Student: How can a nanobody grip a site where greasy side chains and small glycines lie beside charged residues? The target is a YCII-related domain-containing protein.

Target sequence: MTQYLLSVNQPDGPPPPSVDLGKVMRDVNVVIAEMKASGAWVFNGGLHPASTATVLRLQAGDVLITDGPYAEGKEHVGGLCIINAPDLDAALEWGRKLARAISLPIEVRPFQEEAED

Starting nanobody: QVQLQESGGGLVQAGGSLRLSCATSTHVSDINFFAWFRQAPGKEREFVAVLATTFSLTDYANSVKNRFTISRDNAKNTVYLQMNSLKPEDTAVYYCAAADDVDNSRDPDEYDNWGQGTQVTVSS

Predicted structure:
């Protein structure tokens, strides 16, 4: 079993006007419940807007603190889910279900495995 | 059942800012939707903003978009409405509402739990 990060990417602009959050959340909650029932679910959470981020950088021996997101762009991670899956194909199937439910891009990325004792 | 209590209302000049708070009696993670509605005298309750707690998805009425921000603090079991660039037409009683499921997130009839409201008055 490997852990996978599923990142929900949100555009900075307005959401599509035709999507009611009631339907989106109902479909998302079905996927989350399936993850939990199968034992795949580890964690999920939403993030505050990227404008609330703070970046710390080492520069000339000092730590510089800068407001705003690290990457300047039109889309940022707005939420995430961490799952256990036997392989990437299984993790991508969870990603597909989530993408269909939320209608936002999902990035699936494996965690590095720890060495066995 | 969830008890909701709003605070932070008051009198403010046009162009000013206020932050409303909605304290909840239970863990906010157990609630799927939080919304703010407002009611001016002689009018029906009007949708302002909604937060779907899974992945913090939000939606706003066109009249408040880019001026108001709904958010939450899980550690404090509190939902916020940050109101910037306030206008006299924002004058109303503001209500916090919660629901586990909605078919229309903008419809006040879909919400099961309501606070008592907090008055916001914006002077010109």
């Amino acid at each position: 079993m490997t852990q996978y990060l599923l990142s929900v990417n949100q555009p900075d602009g307005p959401p599509p006007p035709s999507v009611d959050l009631g339907k989106v959340m109902r479909d998302v909650n079905v996927v989350i419940a399936e993850m939990k029932a199968s034992g795949a679910w580890v964690f999920n959470g939403g993030l505050h807007p990227a404008s609330t981020a703070t970046v710390l950088r080492l520069q000339a021996g000092d730590v510089l603190i800068t407001d705003g997101p690290y990457a300047e762009g039109k889309e940022h991670v707005g939420g995430l889910c961490i799952i256990n899956a036997p392989d990437l194909d299984a993790a991508l199937e969870w990603g597909r279900k989530l993408a269909r439910a939320i209608s936002l891009p999902i990035e699936v990325r494996p965690f590095q495995e720890e060495a066995e004792d | 059942q969830v008890q909701l209590q709003e605070s932070g209302g008051g009198l403010v000049q046009a162009g000013g800012s206020l932050r409303l708070s909605c304290a909840t009696s239970t863990h906010v993670s157990d609630i799927n939707f939080f919304a703010w509605f407002r009611q001016a005298p002689g009018k029906e309750r009007e949708f302002v903003a909604v937060l779907a707690t899974t992945f913090s998805l939000t939606d706003y009425a066109n009249s408040v978009k880019n001026r108001f921000t709904i958010s939450r603090d899980n550690a404090k079991n509190t939902v916020y409405l940050q109101m910037n660039s306030l206008k006299p037409e924002d004058t109303a009683v503001y209500y916090c509402a919660a629901a586990d499921d909605v078919d229309n997130s903008r419809d006040p009839d879909e919400y099961d739990n309501w606070g008592q409201g907090t008055q916001v008055t914006v002077s010109s």

Tutor: It has to cover nonpolar surface while leaving polar groups with partners or water. Initially, the binder's F55 in CDR2 sits among target V8, V28, G79, L80 and I102, while its D101 and D103 in CDR3 form salt bridges with target R26. Numbering is sequential along each chain, not an antibody scheme. All structures and binding changes here are computed predictions, not observations. Each variant is compared with the parent, the best design so far.

Student: What do the binder mutations N32D and D103N do?

Tutor: Predicted binding is weaker. Binder N32 has no steady contact in the parent, while D103N removes a charge paired with target R26. The variant has no reliable pose, so the cause is uncertain.

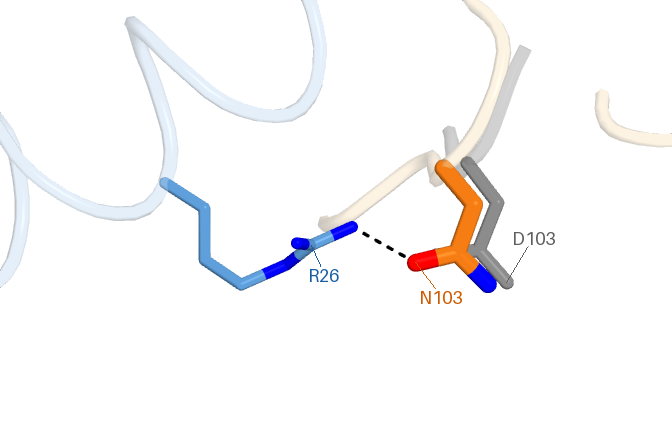
D103N beside target R26, with the old side chain gray, the new one orange and target residues blue. These views use one predicted model apiece and draw its polar contacts as dashes; the text follows the consensus of the predictions, so the two can differ.

Student: And N32Y with V50I?

Tutor: Computed binding goes down. Binder V50 only grazes target L21, and both mutations add bulk, but the model cannot place this variant well enough to show crowding.

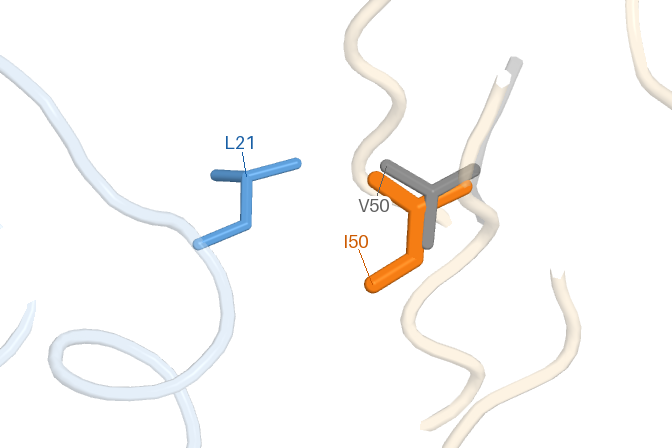
V50I beside target L21.

Student: What about N32R and S56A?

Tutor: Predicted binding is about the same, so the parent stays. The arginine just brushes target N29, and alanine rests against target G46 as serine does.

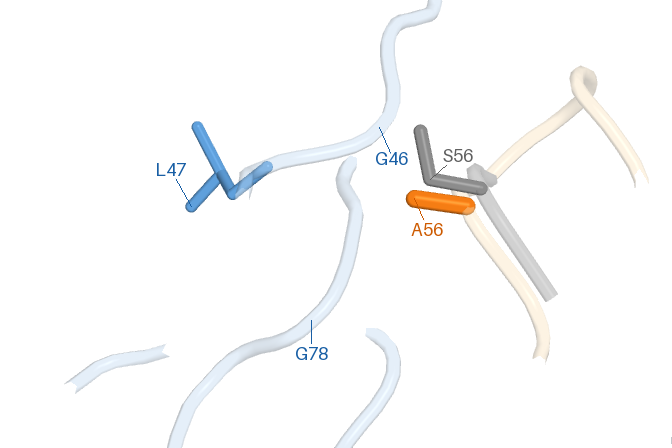
S56A with target G46, L47 and G78.

Student: How do F33M and T58A fare?

Tutor: The modelled interface improves, and this becomes the parent. Methionine keeps the ring's contacts with target L21, G22 and M25, while alanine only skims the target. Binder N32 now packs against target M25, and binder N32 and T54 both hydrogen-bond to target N29. A flexible side chain may let the loops settle, though either mutation could be responsible.

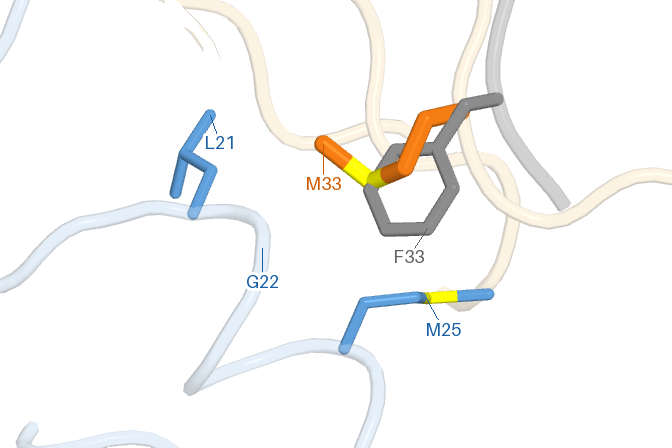
F33M with target L21, G22 and M25.

Student: What happens with D103I and N104T?

Tutor: The modelled interface deteriorates. Isoleucine trades the salt bridge to target R26 for glancing contacts, and threonine, like asparagine, hardly reaches target D20. Binder N32 and M33 also lose packing.

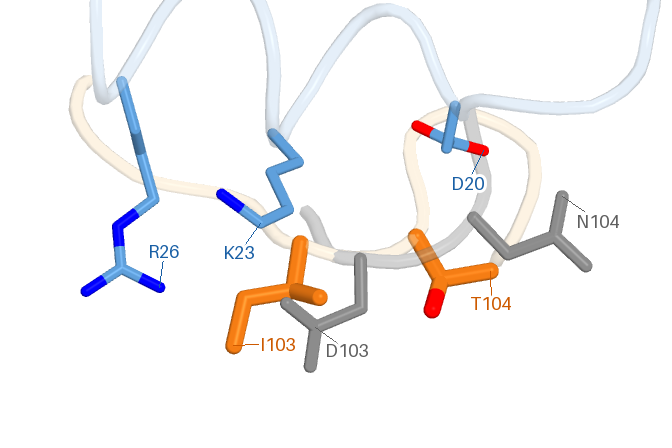
D103I and N104T with target D20, K23 and R26.

Student: And D103Y with S105N?

Tutor: Computed binding drops sharply. The mutations replace a salt-bridge partner of target R26 and a serine hydrogen-bonded to target D20. Disturbing both may be costly, but no dependable pose emerges.

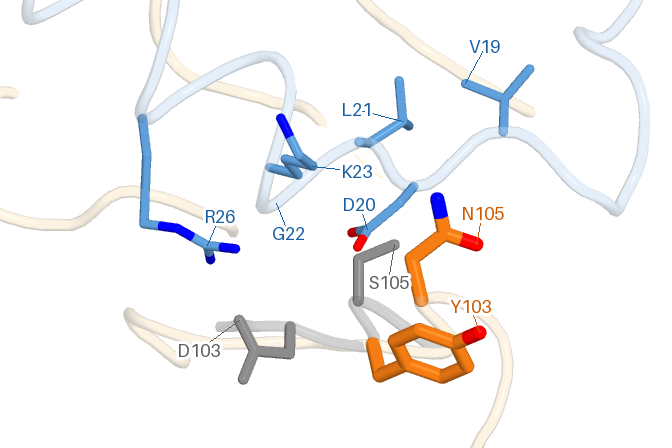
S105N and D103Y with target D20, K23 and R26.

Student: What of S56K and V102D?

Tutor: That variant is far less likely to bind, by the model. In the parent, binder S56 lies against target G46, and the backbone of binder V102 hydrogen-bonds to target R26. The new charges may fit poorly, though their placement is unresolved.

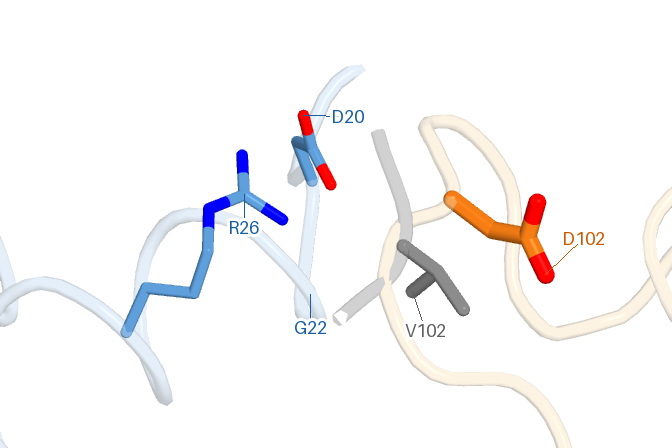
V102D with target D20, G22 and R26.

Student: How about L57F and D59E?

Tutor: Predicted binding is much weaker. Phenylalanine keeps target L21 and I102 and adds Q10 and M25, while glutamate keeps target L21 and adds P15. Elsewhere, binder N32 loses target M25 and binder F55 loses target N44. The larger residues may displace their neighbours, but the contacts hardly explain so large a fall.

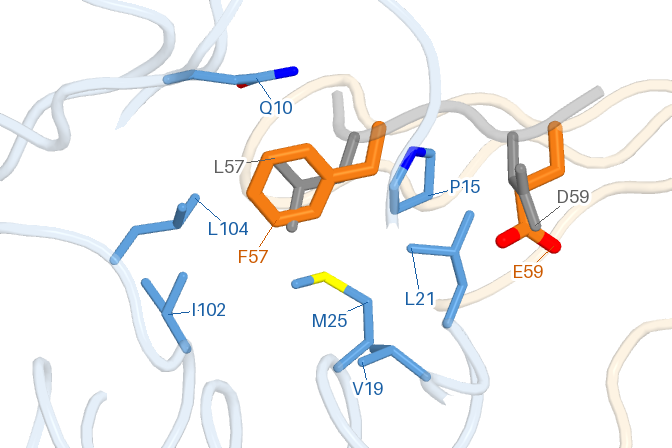
L57F and D59E with target Q10, P15, L21, M25 and I102.

Student: What if M33F restores the ring, alongside T54Y?

Tutor: Computed binding falls steeply. The parent's T54 touches target M25 and V28 and hydrogen-bonds to N29. Tyrosine may be too large there, but the pose is uncertain and the reversal at 33 may contribute.

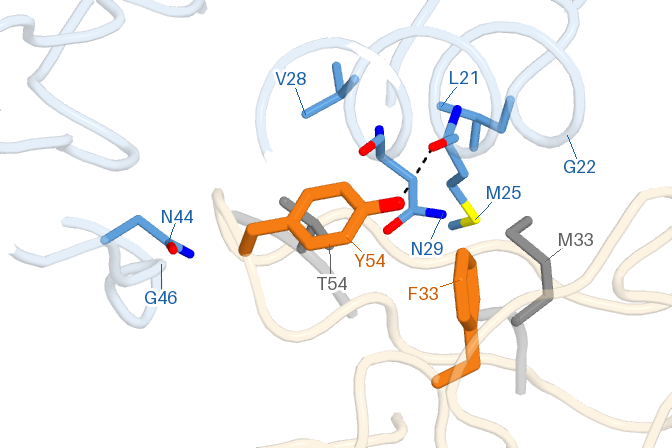
T54Y and M33F with target L21, M25, V28 and N29.

Student: And V102A with D103I?

Tutor: The model makes this less likely to bind. Alanine loses the backbone hydrogen bond to target R26. Isoleucine packs against that arginine and gains a backbone bond with target K23, apparently too little to replace the lost bond and salt bridge.

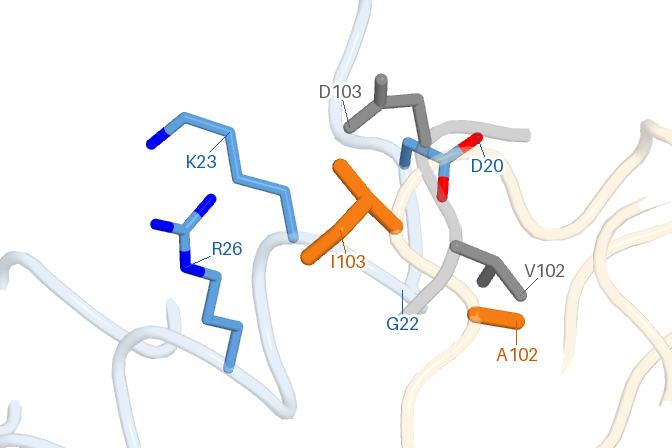
D103I and V102A with target G22, K23 and R26.

Student: What do S56G and S105T do?

Tutor: They make predicted binding much weaker. Glycine removes the side chain next to target G46 and may loosen CDR2, while threonine adds a methyl where serine bonds to target D20. Without a trustworthy pose, either could be the problem.

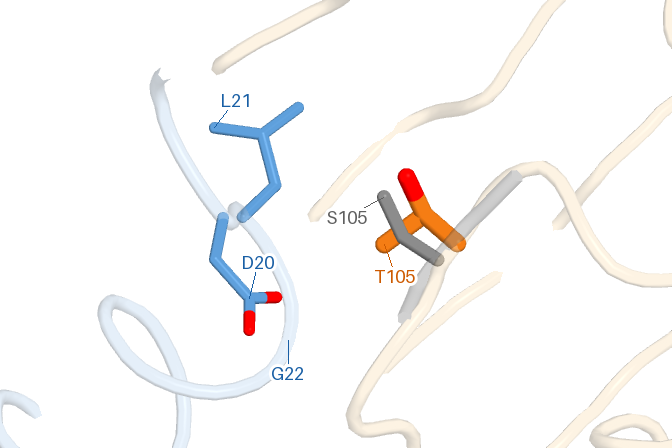
S105T with target D20, L21 and G22.

Student: And M33Y with S105R?

Tutor: Computed binding goes far down. Arginine could in principle pair with target D20, but it replaces a compact hydrogen-bonding partner, and tyrosine adds bulk by target L21, G22 and M25. Crowding is only a guess, since the model finds no convincing arrangement.

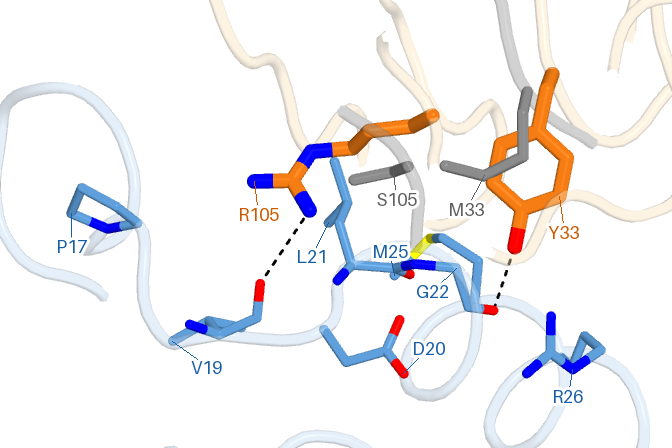
M33Y and S105R with target D20, L21, G22 and M25.

Student: What comes of N32D and M33L?

Tutor: Predicted binding is stronger, and both mutations are carried forward. Aspartate keeps the packing on target M25 and the hydrogen bond to N29, where its charge may make it a better acceptor. Leucine touches target L21 and G22 but no longer M25. Binder T54 also loses its bond to target N29, and binder F55 loses target L98, so contacts alone don't explain the gain.

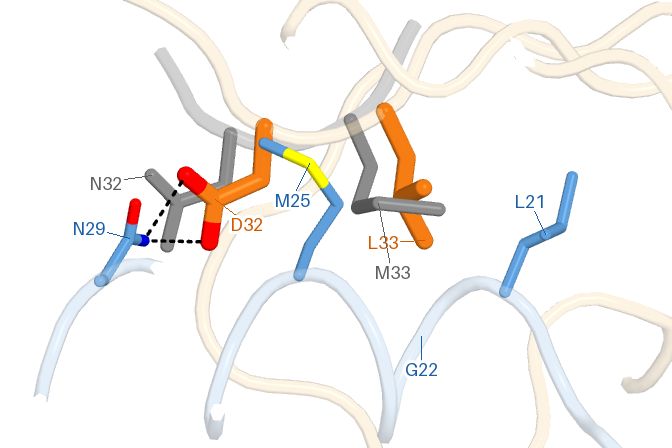
M33L and N32D with target L21, G22, M25 and N29.

Student: How about F55V and D101F?

Tutor: The modelled interface deteriorates. Valine reaches target M25, V28 and I102 but gives up V8, G45, G79 and L80. The new phenylalanine loses the salt bridge to target R26 and finds no steady partner. Binder L57 gains target L104, seemingly without compensating.

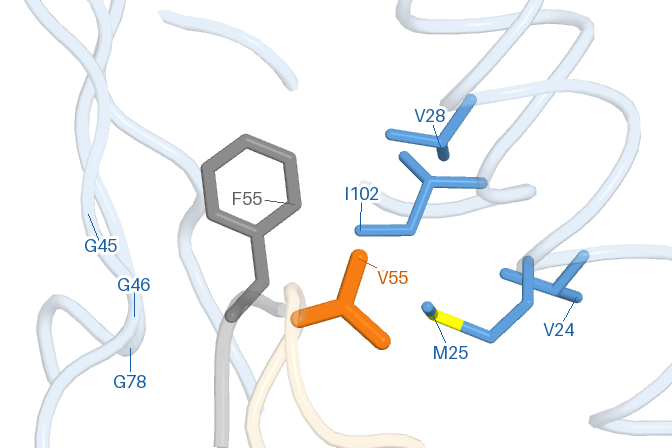
F55V with target M25, V28, G45 and I102.

Student: And F55I with D103T?

Tutor: Binding is less likely, by the model. Isoleucine packs only against target V24, and binder L57 loses target I102. Threonine touches target R26 without a salt bridge, so both nonpolar and charged contacts suffer.

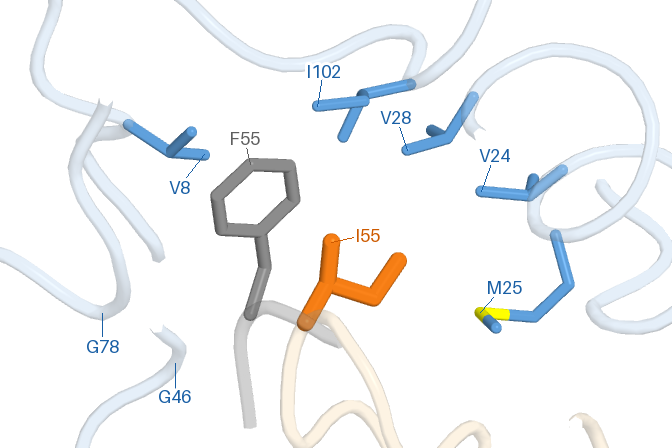
F55I with target V8, V24, V28 and I102.

Student: What about L57Q and D103N?

Tutor: Computed binding goes up, making this the parent. Glutamine keeps target L21 and I102 and adds L104; its methylenes can pack despite its polar tip. Asparagine holds target R26 through a hydrogen bond, and binder T54 gains a backbone-to-backbone bond with target G46. D103N also appears in an earlier losing pair, so its effect may depend on its surroundings, or L57Q may outweigh it.

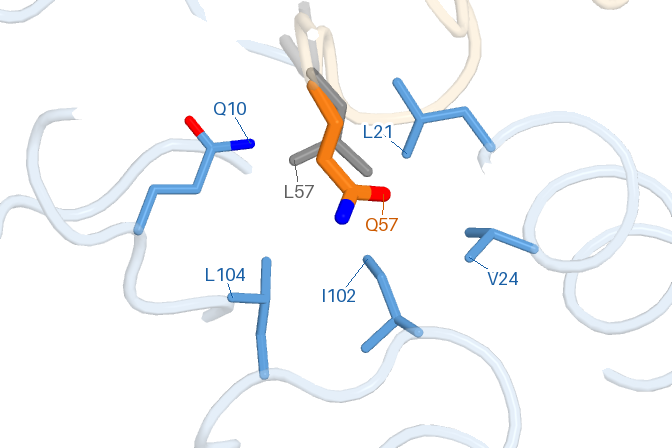
L57Q with target L21, I102 and L104.

Student: How do F55Y and R106F fare?

Tutor: Predicted binding weakens. Tyrosine keeps target V8, G79 and I102 and adds G78, but loses V28, N44, G45, L80 and the backbone bond to Q10. Other binder residues both gain and lose contacts. Binder position 106 only grazes target D20 either way, which suggests the added hydroxyl as the likelier cause.

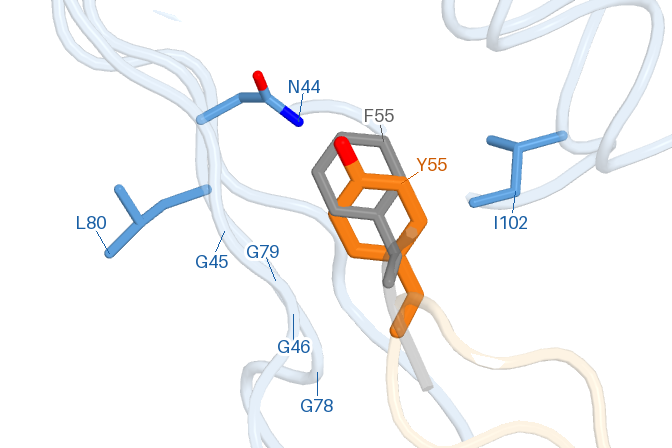
F55Y with target N44, G45, G78, G79, L80 and I102.

Student: And D32P with F55L?

Tutor: The modelled interface deteriorates greatly. Proline stays against target M25 but loses the hydrogen bond to N29. Leucine retains the backbone bond to target Q10, yet packs only against M25 and I102. Binder L33 and K65 also lose target L21 and P14, respectively.

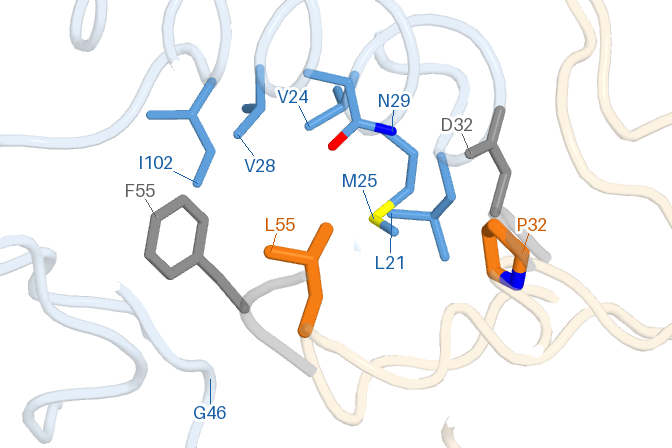
F55L and D32P with target M25, V28, N29 and I102.

Student: Which design is best overall?

Tutor: The one carrying N32D, F33L, L57Q, T58A and D103N. Its predicted binding is much stronger than the starting design's, with moderate confidence in the interface.

Final sequence: QVQLQESGGGLVQAGGSLRLSCATSTHVSDIDLFAWFRQAPGKEREFVAVLATTFSQADYANSVKNRFTISRDNAKNTVYLQMNSLKPEDTAVYYCAAADDVNNSRDPDEYDNWGQGTQVTVSS

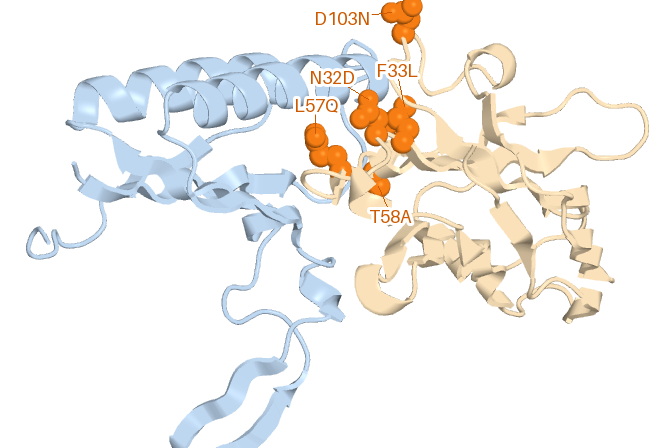
The final complex, with the target pale blue, the binder pale orange and side chains that differ from the start as orange spheres.

Student: So what does this target want from a binder?

Tutor: The predictions favor phenylalanine at binder position 55, spanning the nonpolar, glycine-rich patch around target V8, V28, G79 and I102. Along the target helix from L21 to N29, they favor a hydrogen-bond acceptor at binder 32, an aliphatic side chain at 33 and a compact threonine at 54. Glutamine suits binder 57, against target L21, I102 and L104. At the charged edge, they favor binder D101 and a polar partner at 103 for target R26, and binder S105 for target D20.

They disfavor variants that replace binder F55 or S105, put aromatic rings at 54 or 57, or make 101 or 103 nonpolar. Because the mutations come in pairs, each of these preferences remains an inference.